Q: What chemical problem does this site pose for a binder?

A: The target, a YbjN domain-containing protein from Micrococcales, presents an extended, largely hydrophobic strand beside a helix and loop that mix charged and aromatic residues. A partner must satisfy backbone hydrogen bonds, cover greasy side chains and accommodate both kinds of charge. All structures and binding outcomes here are computed, not measured.

Q: The target sequence is: MSGPGWLLRVLGGLPKPTKRPSPDDEPPRPLSRDRIGDYLLGRGYRFVVDEDGDLTGTWDGSRFWFLMLGEQEEILQVRGRWHRTFTLEQRAAVGLAVNDWNRERIWPKAYLREEDGAIALYSEVSADFEPGVTDLQLAQLVACGLGTGVQMFAALDGLLPRDETPPDDLPDN

The starting minibinder is: MSEEELRQEALDVAKRFLREDYDIDNFDDYTIIINKDIFAPTDAFIVNIRSKFDGFQLQLRVEYLEN

Computed backbone of the complex, before any changes:
Amino acid sequence: MSGPGWLLRVLGGLPKPTKRPSPDDEPPRPLSRDRIGDYLLGRGYRFVVDEDGDLTGTWDGSRFWFLMLGEQEEILQVRGRWHRTFTLEQRAAVGLAVNDWNRERIWPKAYLREEDGAIALYSEVSADFEPGVTDLQLAQLVACGLGTGVQMFAALDGLLPRDETPPDDLPDN
Amino acid sequence: MSEEELRQEALDVAKRFLREDYDIDNFDDYTIIINKDIFAPTDAFIVNIRSKFDGFQLQLRVEYLEN
Repeated sequence: MSGPGWLLRVLGGLPKPTKRPSPDDEPPRPLSRDRIGDYLLGRGYRFVVDEDGDLTGTWDGSRFWFLMLGEQEEILQVRGRWHRTFTLEQRAAVGLAVNDWNRERIWPKAYLREEDGAIALYSEVSADFEPGVTDLQLAQLVACGLGTGVQMFAALDGLLPRDETPPDDLPDN
Repeated sequence: MSEEELRQEALDVAKRFLREDYDIDNFDDYTIIINKDIFAPTDAFIVNIRSKFDGFQLQLRVEYLEN
């Protein structure tokens, strides 16, 4: 017979930055779409290149993009879009919930956009890799962005009535 | 249990995890913020850990399970 207990889950994390490379350390290299794609392929993830040239795929029914931003494409952003939407009537209440989410959590950043008469929910995790990025750092940022985004969308799925929206056309990961 | 008691227990659970899994013993080197997870139907807490001296960050969810 066991008493009450605690369940702990790691939602996300970032490793210590390298203060200075040693001869045995992986040197940082410029961010590139090929390196992001190599990570995704190494994980066995399915993805495509969209019309804008950005890598994208579907996790748990929600769409994610792996964006290179900034004038020198030095910023990696993992952006997710929840597979459901809210009505315009719900905007104010959902906006308050999003504000509270962002106050309580480091990741992901959440925000709303009005799209085609509905309110879409997005997740974002970004890092500035202007000095370069190691394969380990890149992997951990992508994992953090996907993991925390999926977790946020799953929390909403658990709080709301069952979703009847058809899945995205892309294979799910 | 009161919310304050649950919060302290959740923090203790998180600190034990940090000691065991990350070899973190000097918590003064970290900013640790714990908030109740207002989106959970259960008593759960979000624990955010940030190193004061490097880029290490960790986000945990600690949930109380009744039998």

How do they meet?

A: The binder's third strand pairs with the target's strand between Gly5 and Leu14. Its first helix covers target Trp6, while its second strand and a loop meet the region around target Trp101 and Arg105. Each variant is compared with the reference, the best design so far.

Q: What does R61S do in the third strand?

A: Predicted binding is improved, and this becomes the reference. Like arginine, binder Ser61 pairs with the backbone of target Arg9 and touches Leu11. Binder Glu63 gains a salt bridge to that Arg9, so removing a competing positive charge plausibly helps.

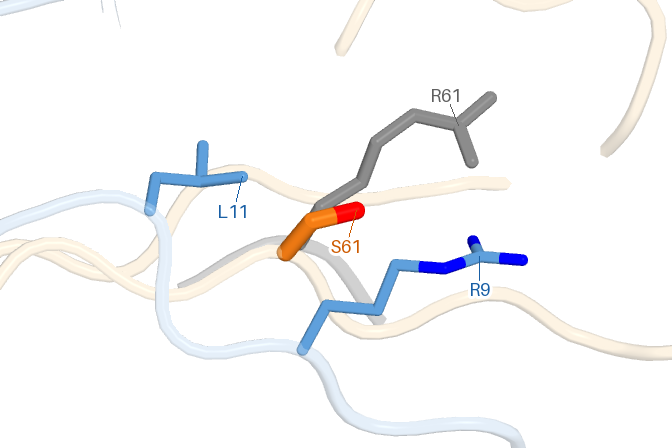
R61S beside target Arg9 and Leu11, with the old side chain gray, the new one orange and target residues blue. The close-ups each come from a single predicted structure, whose polar contacts are dashed; the description keeps to bonds found in a majority of the models.

Q: And V62L, next door?

A: It is predicted to be tolerated, with no clear gain, so the reference stands. Either side chain rests against target Trp6 and Leu8, suggesting room for a slightly larger hydrophobe, although binder Glu63 loses its salt bridge.

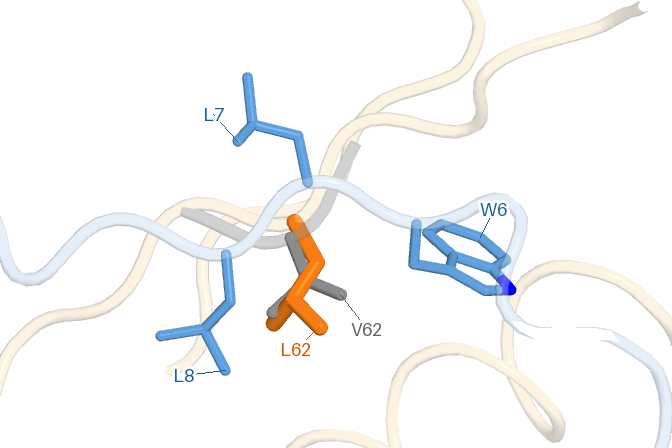
V62L with target Trp6, Leu7 and Leu8.

Q: How does E9Y+K36R+N48E fare?

A: Computed binding goes down sharply. In the reference, binder Glu9 hydrogen-bonds to target Trp6, Lys36 grazes target Glu104, and Asn48 lies against target Ile106. The variant has no reliably predicted placement, so its contacts cannot be read and no single substitution can be blamed.

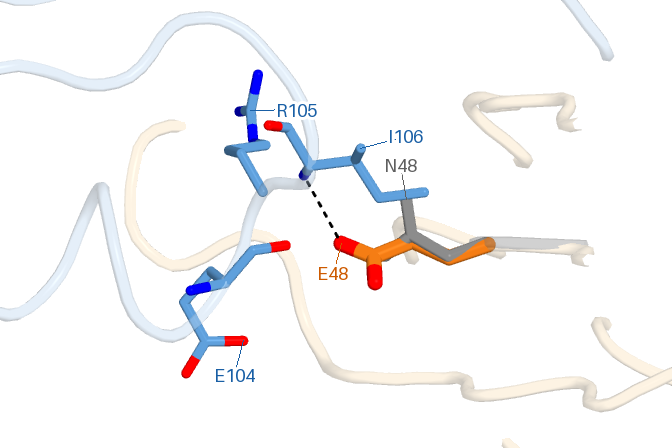
N48E with target Glu104, Arg105 and Ile106.

Q: What about T31D+N35D+S61T?

A: It scores below the reference. Binder position 31 has no lasting contact, while Thr61 keeps the backbone pairing and adds packing against target Arg9. Binder Asp35 brings a negative charge near target Glu104, a possible cost that this combination cannot isolate.

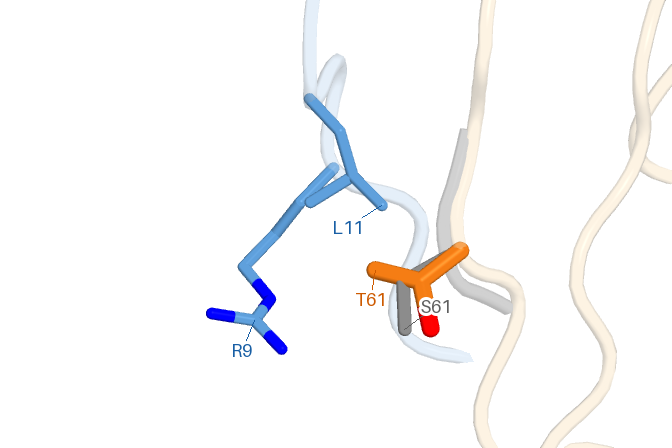
S61T with target Arg9 and Leu11.

Q: What happens with E9K+N35D+E63R?

A: Predicted affinity decreases greatly. Binder Lys9 still touches target Trp6 but loses the hydrogen bond, and binder Phe45 loses contact with that ring. Binder Arg63 keeps its backbone pairing with target Leu7 but gives up the salt bridge to Arg9. Either charge reversal could hurt, as could Asp35.

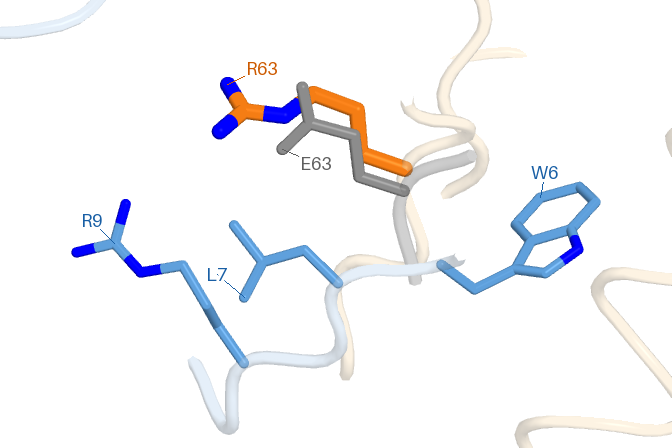
E63R with target Trp6, Leu7 and Arg9.

Q: And L6I+F45P, in the first helix and second strand?

A: The pair is predicted to be severely damaging. Binder Leu6 and Phe45 both help enclose target Trp6, and the variant yields no dependable docked structure. Proline removes an aromatic ring and a backbone hydrogen-bond donor, so it may disrupt the strand, though isoleucine could contribute too.

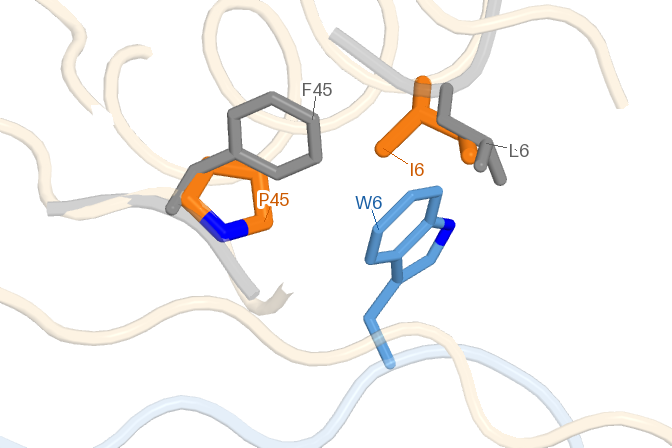
L6I and F45P with target Trp6.

Q: What comes of I33T+E66P?

A: Predicted affinity increases, and both substitutions enter the reference. Binder position 33, in the first strand, stays clear of the target. Pro66 brushes target Pro4, and binder Arg50 gains contact with target Ile106. Proline might stiffen the tail after the pairing strand, but these small changes do not settle the cause.

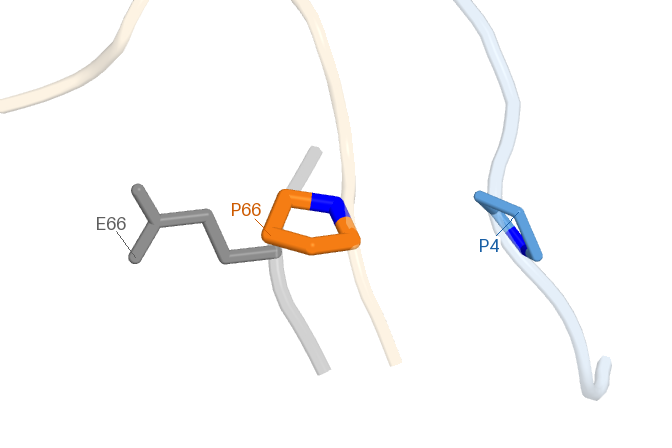
E66P with target Pro4.

Q: What does I46Y do in the second strand?

A: It scores far below the reference. Binder Ile46 rests on target Arg105, whereas tyrosine also reaches Leu11, Trp101 and Gln151. Meanwhile, binder Ile38 and Phe39 lose contact with target Asp100. The larger ring probably gains its contacts by displacing the neighboring loop.

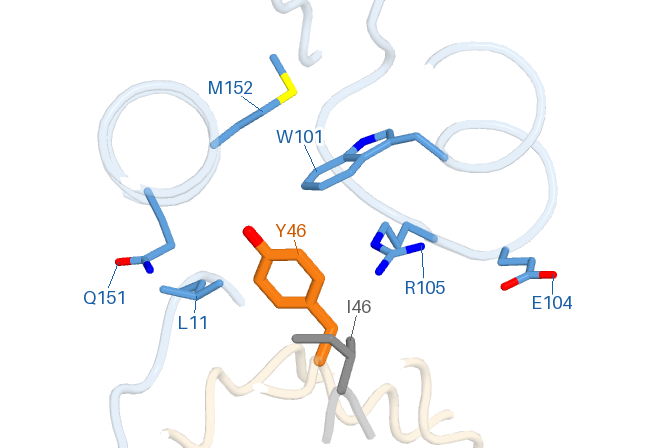
I46Y with target Leu11, Trp101, Arg105 and Gln151.

Q: How about E9Q+F39L+E63L?

A: Predicted binding is strongly reduced. Binder Gln9 preserves the hydrogen bond to target Trp6, and Leu63 adds packing on target Leu7. In the binder's loop, Leu39 keeps target Trp101 and Leu159 but exchanges Ala97, Asp100 and Glu104 for Ala155 and Leu156. That shift may be costly, though so may removing two acidic side chains.

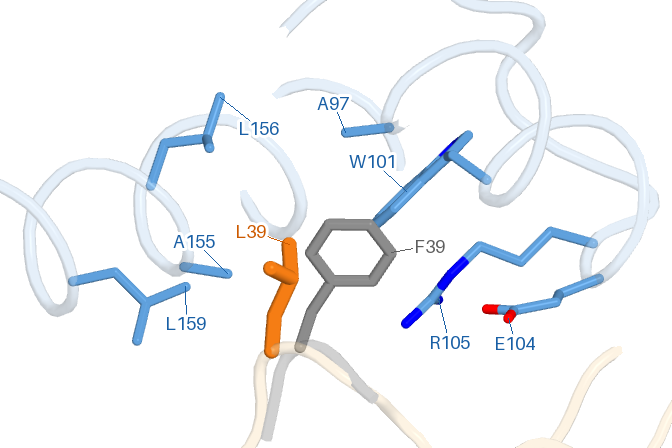
F39L with target Ala97, Trp101, Ala155, Leu156 and Leu159.

Q: And A40S, in the same loop?

A: Predicted binding is essentially unchanged, and the reference stays. Neither alanine nor serine engages the target steadily, which may explain the indifference. Binder Phe39 loses contact with target Glu104 at no evident cost.

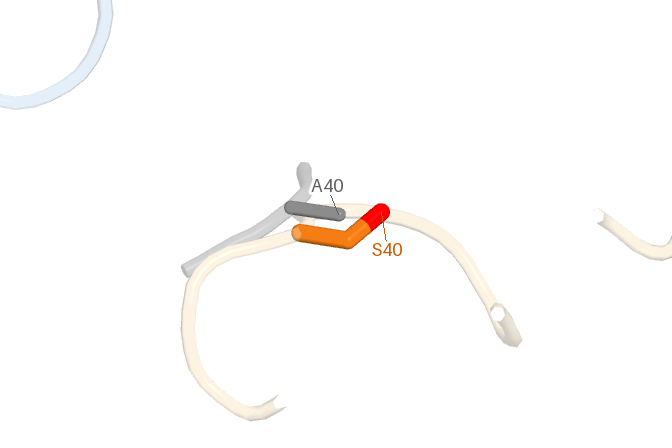
A40S, with no target residue near enough to be drawn.

Q: What is the result of N35D+Q57Y?

A: Computed binding goes down a long way. Binder position 35 loses its contact with target Glu104, perhaps through charge repulsion. Tyr57 keeps the backbone bond to target Leu14 and extends its packing from Trp107 to Leu14 and Ile106, while binder Phe39 leaves target Asp100 and Glu104. Either substitution could be responsible.

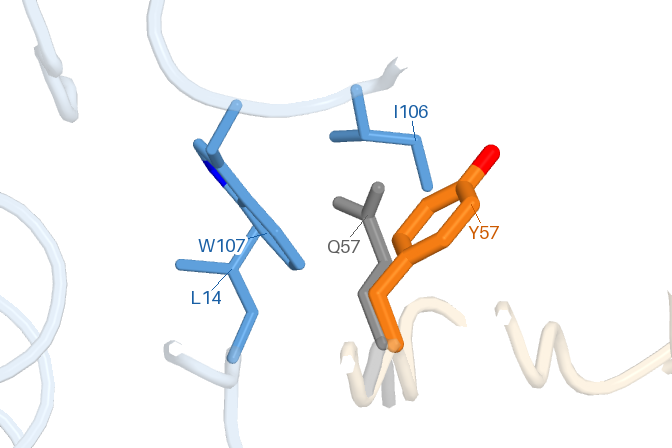
Q57Y with target Leu14, Ile106 and Trp107.

Q: What about L60I, in the third strand?

A: This is predicted to be damaging. Binder Leu60 spans target Leu8 and Val10, but isoleucine reaches only Leu8, leaving Val10 to binder Leu58. The two are isomers, so the position of the branch seems to matter.

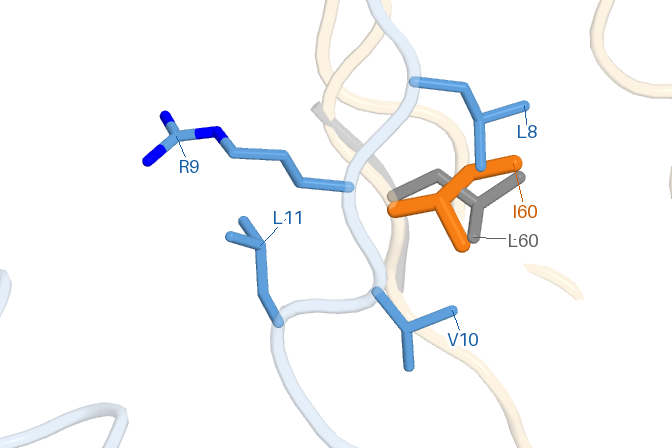
L60I with target Leu8, Arg9, Val10 and Leu11.

Q: How does Q59L+V62L compare?

A: It falls far below the reference in predicted binding. Binder Leu59 retains the strand pairing with target Leu11 and Gly12, but loses glutamine's hydrogen bonds to the backbone of Ile106 and Trp107, and its packing on Arg105. V62L alone is tolerated in an earlier reference and keeps its contacts here, so losing the amide is the likelier cause.

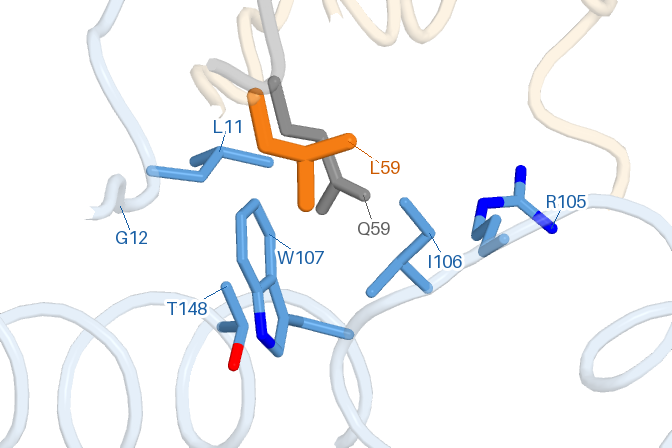
Q59L with target Leu11, Gly12, Arg105, Ile106 and Trp107.

Q: And I38M+N48R?

A: Predicted affinity decreases steeply. Binder Met38 keeps the contact with target Asp100. Arg48 bonds to the backbone of target Arg103 as well as Glu104 and packs more widely, but binder Phe39 and Arg50 lose contacts. A long cation may crowd this area, although methionine's share is unknown.

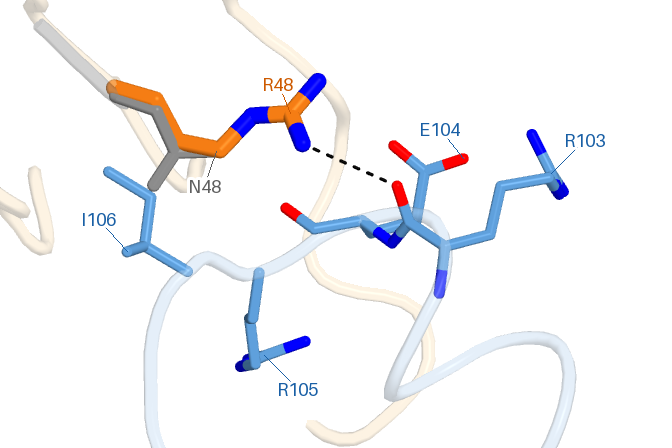
N48R with target Arg103, Glu104, Arg105 and Ile106.

Q: What does Q57V do?

A: Predicted binding is reduced. Like tyrosine, binder Val57 keeps the backbone bond and adds packing on target Leu14 and Ile106, while binder Phe39 loses target Glu104 and Leu159. A flexible, polar side chain may fit better here, but the local contacts do not show why.

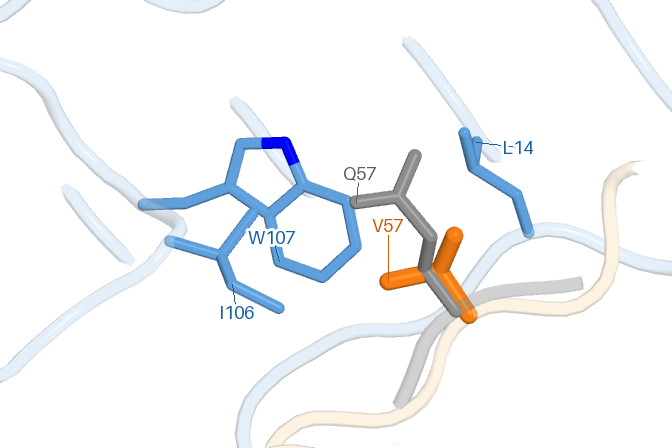
Q57V with target Leu14, Ile106 and Trp107.

Q: What happens with M1P+D21E+T31D?

A: The combination is predicted to be advantageous and becomes the reference. None of these binder positions, at the N-terminus, first helix and first strand, holds a steady target contact. However, binder Asn35 gains a hydrogen bond to the backbone of target Glu104, and Asn48 gains one to that of Ile106. The effect appears indirect and cannot be assigned to one substitution.

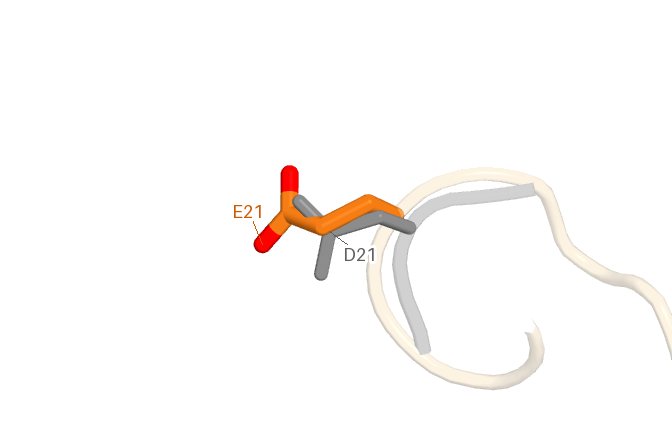
D21E, with no target residue close enough to be drawn.

Q: And A10V+A14N+N48K?

A: Computed binding goes down. In the binder's helix, Val10 still touches target Trp6, while Asn14 loses alanine's faint contact with target Leu8. Binder Lys48 trades hydrogen bonds to the backbone of target Glu104 and Ile106 for one to Arg103, and binder Asn35 loses its bond too. That disturbed network may explain the drop, though the helix changes could matter.

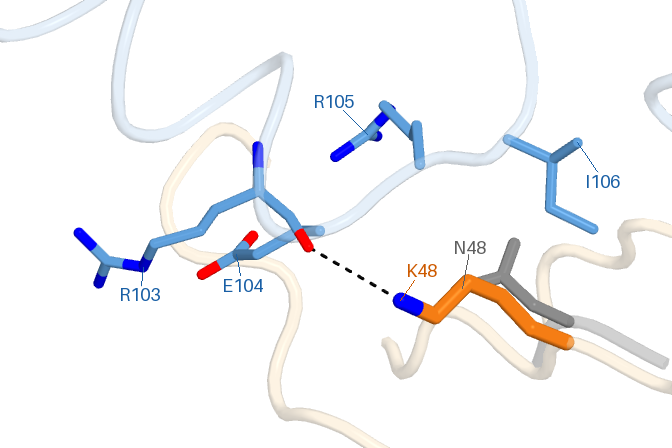
N48K with target Arg103, Glu104, Arg105 and Ile106.

Q: Which design is best overall?

A: The one carrying M1P+D21E+T31D+I33T+R61S+E66P, which scores far above the start and has a confidently predicted interface. Its sequence is: PSEEELRQEALDVAKRFLREEYDIDNFDDYDITINKDIFAPTDAFIVNIRSKFDGFQLQLSVEYLPN

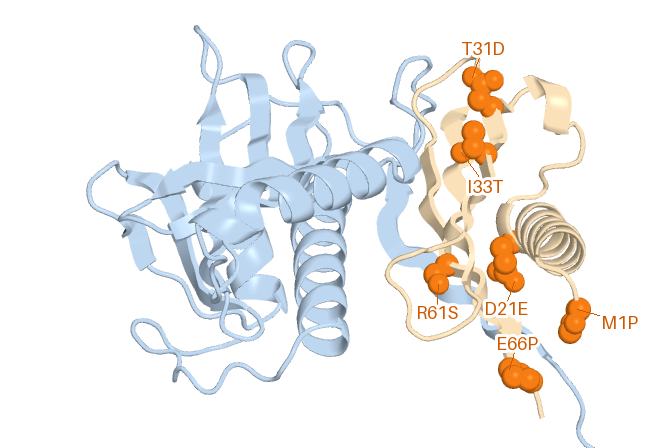
The final complex, with the target pale blue, the binder pale orange and side chains that differ from the start as orange spheres.

Q: What does this target want from a binder?

A: The predictions favor a strand paired through binder positions 57, 59, 61, 63 and 65. Along it, they favor glutamine at 57 and 59, leucine at 60, small uncharged serine at 61, and valine or leucine at 62. An acid at 63 can meet target Arg9. Target Trp6 is enclosed by binder Leu6, Ala10, Val13, Phe45, Val62 and Tyr64, with Glu9 supplying a hydrogen bond.

Along the target's helix and loop, the favored design keeps binder Phe39 against target Trp101, compact Ile46 against Arg105, and neutral Asn35 and Asn48 bonded to the backbone. The predictions argue against tyrosine at binder position 46, valine at 57 and isoleucine at 60. They also disfavor leucine at 59, proline at 45, an acid at 35 and charges at 48, though that evidence comes only from combinations. Extra contacts repeatedly accompany lower predicted binding, so preserving the existing fit and hydrogen bonds appears to matter more than adding bulk.